Engineer: The target is a DUF7674 domain-containing protein, possibly just one domain of it: MLPDAKIPLLIAQQIPALSPGMEQTGPVTQTIRTFTAYTKQLINKGQLQEVKKCFSMAGVLYRNGSTLLKNAIEDVFLYSISPFLEAQQYIKESLPQSLKHLRNQHLKNTLC

The starting nanobody, numbered sequentially along its chain, is: QVQLQESGGGLVEAGGSLRLSCLGSGLTFSRIAFGWFRQAPGKEREFVASIDHDGSFTNYADSVKGRFTISRDNAKNTVYLQMSSLKPEDTAVYYCAGWRPRRRPVWGQGTQVTVSS

The two are predicted to dock like this:
Amino acid sequence: MLPDAKIPLLIAQQIPALSPGMEQTGPVTQTIRTFTAYTKQLINKGQLQEVKKCFSMAGVLYRNGSTLLKNAIEDVFLYSISPFLEAQQYIKESLPQSLKHLRNQHLKNTLC
Amino acid sequence: QVQLQESGGGLVEAGGSLRLSCLGSGLTFSRIAFGWFRQAPGKEREFVASIDHDGSFTNYADSVKGRFTISRDNAKNTVYLQMSSLKPEDTAVYYCAGWRPRRRPVWGQGTQVTVSS
């Protein structure tokens, strides 16, 4: 399990463009908000290889993170990128299997 | 039950403006993120704009940035798309959609926007 305190460093190592945003101290949920905002910018710019790196990182964090981090990936990251997934098949296809599974569970949820 | 209904589409000359509205019912509006999408004939549906649940973050497709503004009025259960400097390329059916955490999205039926040259 990845400790929450190590998450900013892990993200910065894999996605160096995020290093300035990862130097802030704070709860891991805020780290995920920053990561999510960057990912959305990449989607808007059509930078597909960088989007795939962000999606891969999100998958790693979800599979290996604390309960708090897993919830942040589900409730902040996946939630926030969902509008783009509805419009762009290649973005949807780039999701790691663990996040595709979560999305499929959400899509089956008929409670309004 | 959550339902979305778009309005405000129509025919407009190039360079003109339109304001689309998306009225929601059966939901706690302040907890819903919204987006506008459009689909022209023979094309895939494309993202236009999104706004988070409290309005603090907005995103725009590059093709509309600076011309379109998404906003929300939670007291009126309504999301807006203000469109300015319209071009014929903006002609499409425009859809409103809403997201809640861990739930399937809700889609409106769409409203036609036609921009004549």

How does it sit?

Analyst: The binder's CDR3 lies along the target's helical surface from N71 to E86 and reaches its tail, H106 to C112. Binder A33 in CDR1 meets target Y79, while framework F37 and F47 cover target P83. Structures and outcomes here are computed, not measured, with each effect resting on how a predicted interface is rated.

Engineer: What about I32F, P101E, R102H and R104Y together?

Analyst: Binder I32 grazes target Y79, and P101 rests against it. Binder R102 forms salt bridges with target E74 and D75, and R104 lies against target L107. Predicted binding is much weaker. The variant has no reliable pose, and no single edit can be blamed.

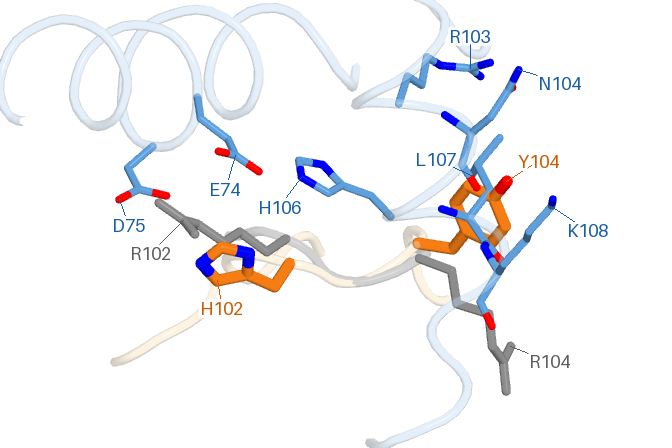
R104Y and R102H overlaid on the earlier pose near target E74, D75 and L107, with old side chains gray, new ones orange and target residues blue. These views use one predicted model apiece and draw its polar contacts as dashes; the description keeps to bonds found in a majority of the models.

Engineer: And R102T alone?

Analyst: Besides its salt bridges, that arginine hydrogen-bonds to target N71 and touches target H106. Predicted binding drops sharply, leaving no dependable pose. Threonine is short and neutral, so it presumably cannot satisfy the acidic pair.

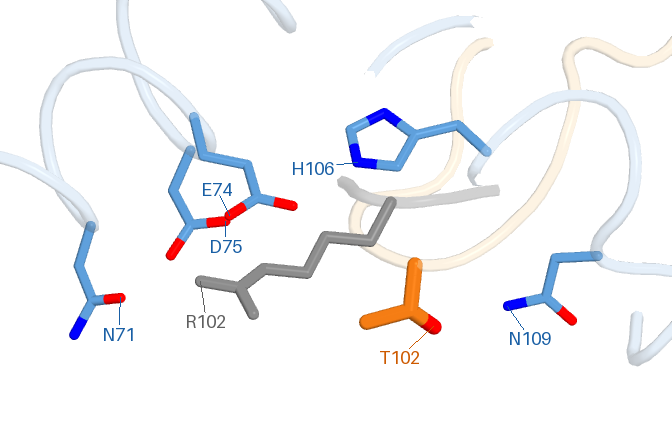
R102T overlaid on the earlier pose beside target N71, E74 and D75.

Engineer: How do R100Y, R102G, R103L and P105W fare?

Analyst: In CDR3, R100 and R103 hydrogen-bond to the backbone of the target's tail, R102 holds the acids, and P105 touches target E86. Predicted binding is reduced, and the pose is uncertain. Losing R102 may contribute, but the edits cannot be separated.

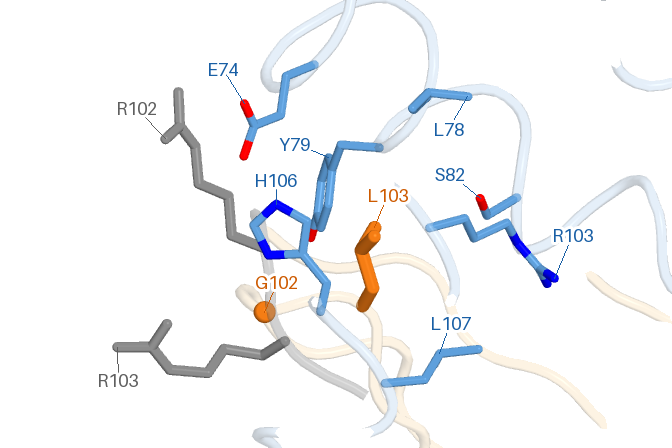
R103L and R102G near target E74, Y79 and H106.

Engineer: What does A33L do?

Analyst: The alanine touches target Y79 and hydrogen-bonds to it through the backbone. With leucine, predicted binding is much stronger, and this becomes the working design. It reaches target Y79, S80 and P83, probably filling space that alanine leaves empty. Binder R45 also gains a salt bridge with target E86.

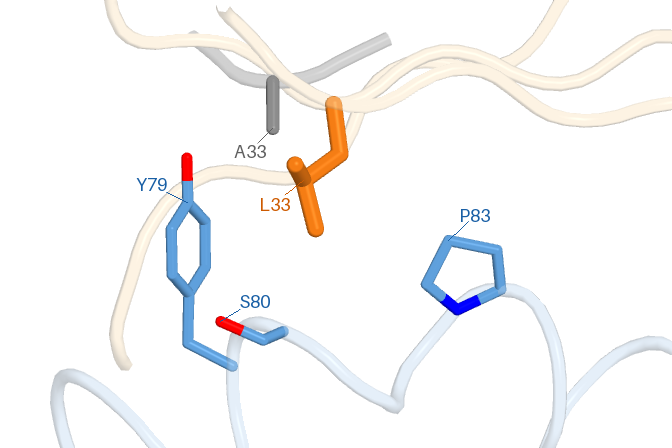
A33L with target Y79, S80 and P83.

Engineer: What happens with F57Y, W99K, R102Y and R104H?

Analyst: F57 in CDR2 touches target K40 and Q41, and W99 in CDR3 covers target S82, P83 and E86. R102 holds the acids, while R104 meets target L107 and T110. The result is far weaker predicted binding, without a trustworthy pose. Removing both the tryptophan and the R102 salt bridges is a plausible cause.

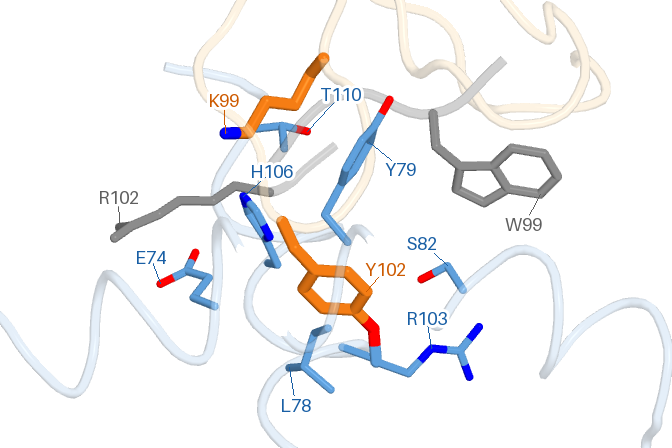
R102Y and W99K near target E74, Y79 and S82.

Engineer: Take I32F, N59I, W99F and R103Y.

Analyst: Binder I32 skims target Y79, N59 in CDR2 touches target N44 and F84, W99 covers target P83, and R103 meets target L111 and C112. Predicted binding is improved, so all these edits enter the working design. F32 now touches target L111, I59 adds target K40, F99 keeps the tryptophan's contacts, and Y103 lies along target N109 to L111. Better nonpolar packing may explain it, though no edit earns individual credit.

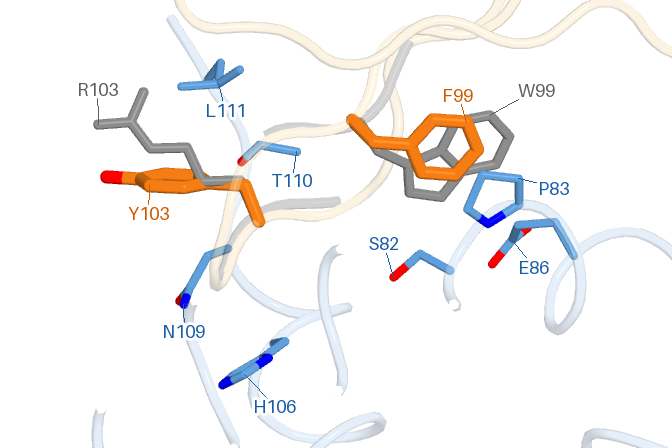
W99F and R103Y with target P83, E86 and N109 to L111.

Engineer: What about R102N?

Analyst: The arginine still engages target N71, E74 and D75. Replacing it leaves predicted binding much reduced. Asparagine hydrogen-bonds to target H106 and keeps the backbone bond to target N109, but loses N71 and the acids. Polarity without reach or charge seems insufficient.

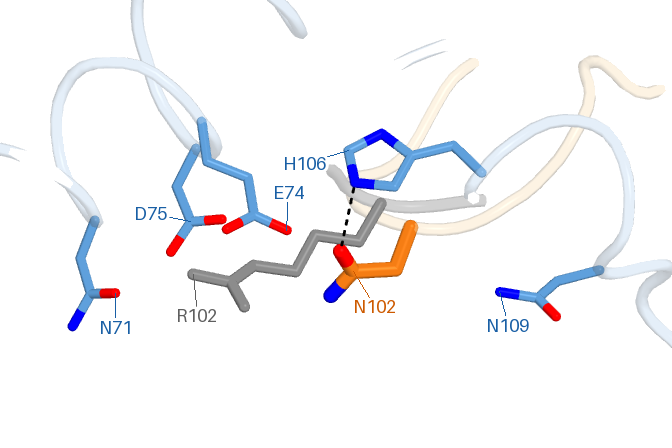
R102N with target N71, E74, D75 and H106.

Engineer: And F99P?

Analyst: That ring sits over target S82, P83 and E86. Predicted binding falls steeply, and no credible pose emerges. Proline removes the aromatic face and constrains the backbone, either of which could unsettle CDR3.

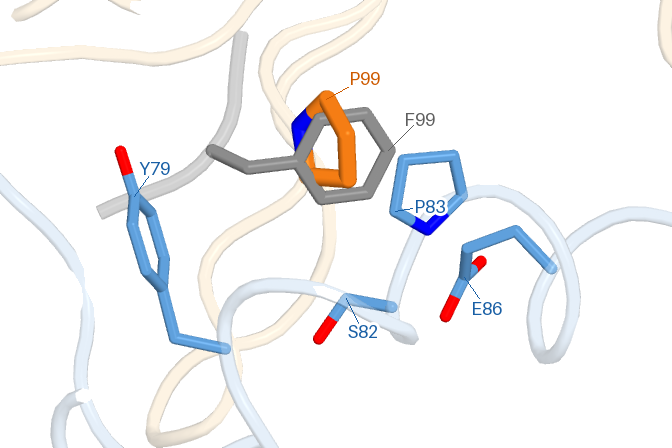
F99P overlaid on the earlier pose by target S82, P83 and E86.

Engineer: Consider R102K, Y103F, R104S and V106F.

Analyst: R102 holds the acids, and the other binder residues face the target's tail, with V106 only brushing target L111. This variant has weaker predicted binding. F103 keeps tyrosine's contacts, S104 keeps the backbone bonds, and F106 meets target L111 while binder V2 loses it. Lysine retains the salt bridge to target D75, but not that to E74 or the bond to N71. Arginine's broader tip may matter, though this variant cannot isolate it.

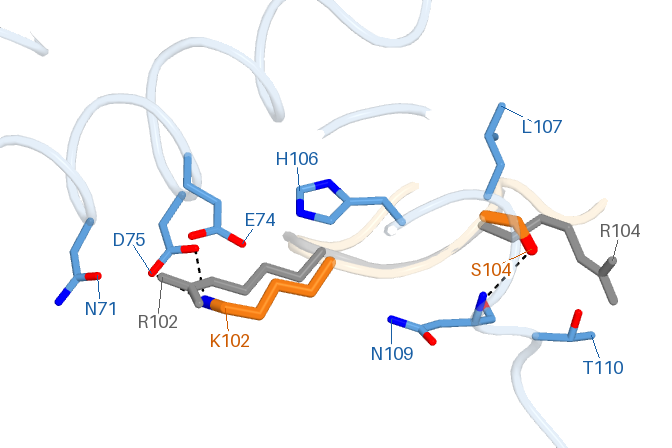
R102K and R104S with target E74, D75, H106 and L107.

Engineer: How does F57D go?

Analyst: The phenylalanine leans against target K40. Predicted binding comes out stronger, and D57 joins the working design. Aspartate forms a salt bridge with that lysine, probably suiting its charge better than a ring does. Binder R104 also gains a hydrogen bond to the backbone of target L107.

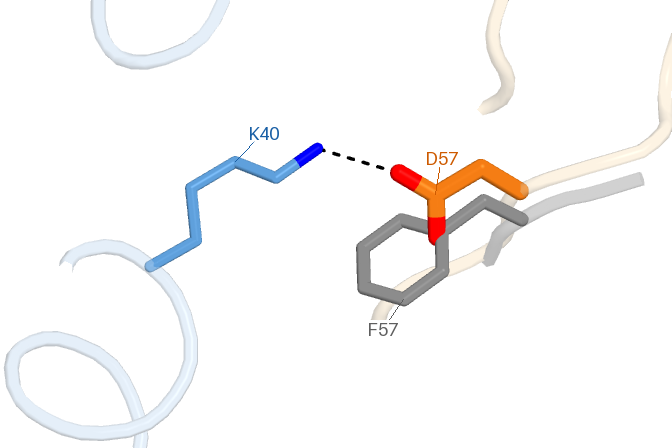
F57D beside target K40.

Engineer: And S50F?

Analyst: This CDR2 serine hardly reaches target P83. The edit reduces predicted binding. The new ring contacts that proline, but binder F47 loses it, suggesting competition for the same space.

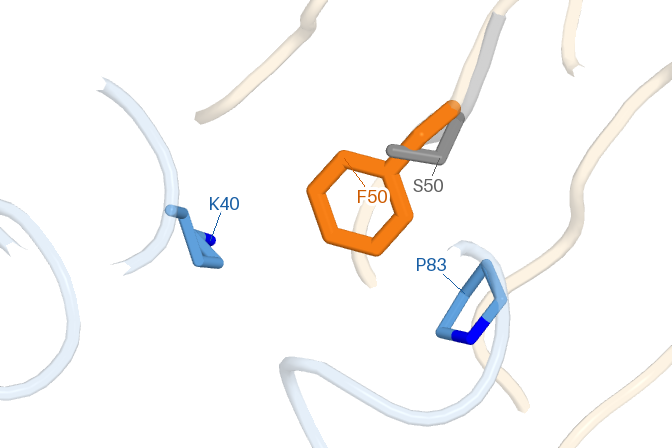
S50F near target K40 and P83.

Engineer: What about R31K, F32Y, I59F and R102T?

Analyst: Binder R31 grazes target Y79, F32 touches target L111, I59 covers target K40, N44 and F84, and R102 holds the acids. Together they make predicted binding much weaker. K31 and Y32 preserve their contacts and F59 adds target Q41, but T102 loses target N71, E74 and D75. That is the likeliest cause, given the earlier result for R102T alone.

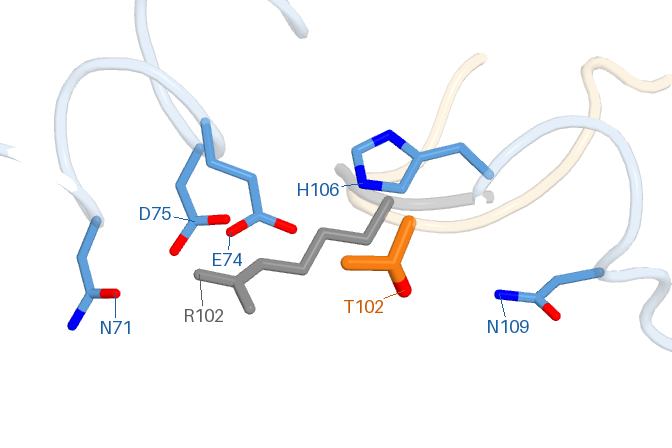
R102T with target N71, E74, D75 and H106.

Engineer: What does R100L change?

Analyst: In the working design, this arginine only skims target Y79 and L111. Predicted binding is essentially unchanged, and R100 stays. Leucine settles against target L111 and binder Q1 reaches target C112, but these contacts apparently add little.

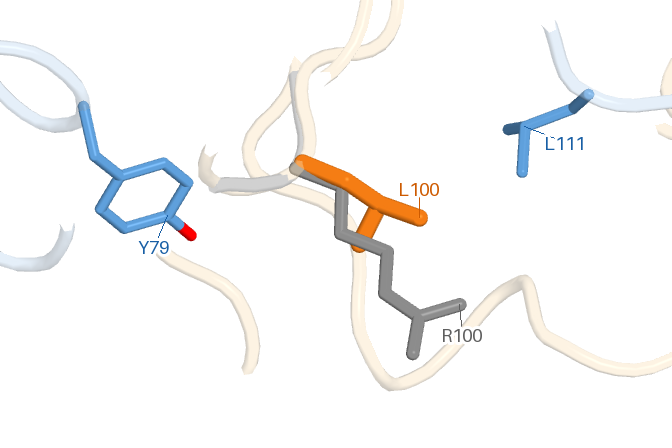
R100L with target Y79 and L111.

Engineer: Suppose F99Y, R100D, R102N and Y103F come together.

Analyst: Binder F99 covers target P83, R100 makes little contact, R102 holds the acids, and Y103 lines the tail. Predicted binding is greatly reduced, with no reliable pose. R102N could suffice to explain it, and D100 adds negative charge to a loop facing acids.

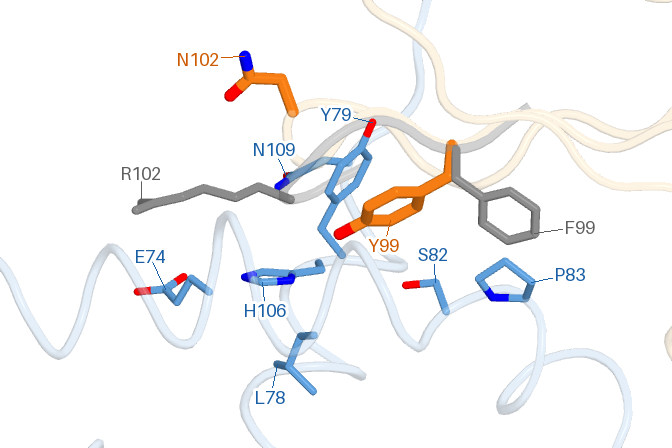
F99Y and R102N overlaid on the earlier pose near target E74, Y79 and P83.

Engineer: And F99Y by itself?

Analyst: Phenylalanine contacts target S82, P83 and E86. With tyrosine, predicted binding is weaker. It keeps those contacts and adds target Y79, but binder P105 loses target E86 and R104 loses its bond to target L107. The hydroxyl may nudge the loop out of place.

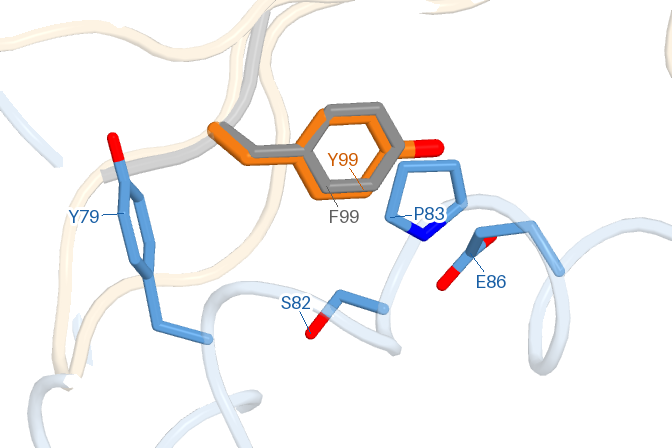
F99Y with target Y79, S82, P83 and E86.

Engineer: What about F32I, S50E, D57Y and P105R?

Analyst: Binder F32 touches target L111, S50 brushes target P83, D57 pairs with target K40, and P105 meets target E86. Much weaker predicted binding follows, and the pose is unresolved. Losing the salt bridge or the proline's rigidity might contribute, but there are no dependable contacts to judge from.

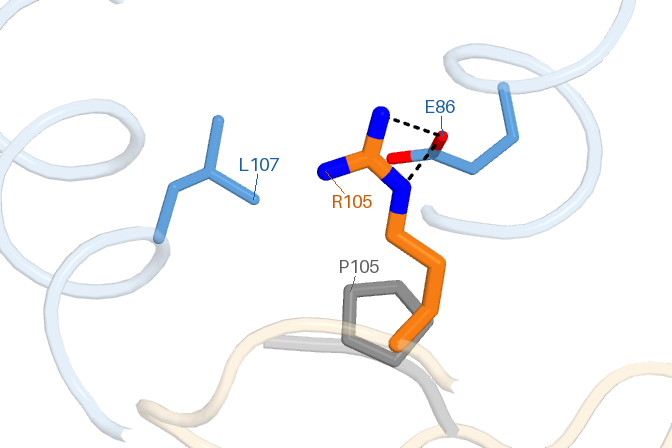
P105R near target E86 and L107.

Engineer: Which design is best overall?

Analyst: The working design, carrying I32F, A33L, F57D, N59I, W99F and R103Y. Its modelled interface is confident, and predicted binding is much stronger than at the start. Its sequence is: QVQLQESGGGLVEAGGSLRLSCLGSGLTFSRFLFGWFRQAPGKEREFVASIDHDGSDTIYADSVKGRFTISRDNAKNTVYLQMSSLKPEDTAVYYCAGFRPRYRPVWGQGTQVTVSS

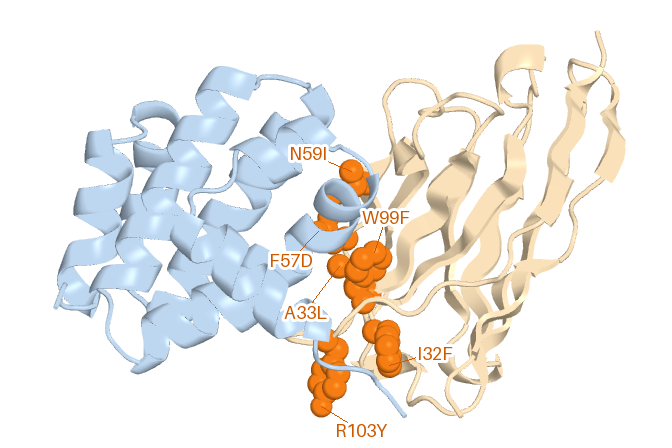
The final complex, with the target pale blue, the binder pale orange and side chains that differ from the start as orange spheres.

Engineer: So what does this target want from a binder?

Analyst: The predictions favor arginine at binder 102 for target N71, E74 and D75, and aspartate at 57 for target K40. Around target Y79 and P83, they favor leucine at 33 and phenylalanine at 99, alongside framework F37 and F47. Binder F32 and Y103 against the tail and I59 against target F84 are supported only as a group with F99, while binder R104 holds the tail mainly through backbone bonds.

They disfavor short, neutral residues at binder 102, proline or tyrosine at 99, and a bulky ring at 50, where a new contact comes at a neighbor's expense.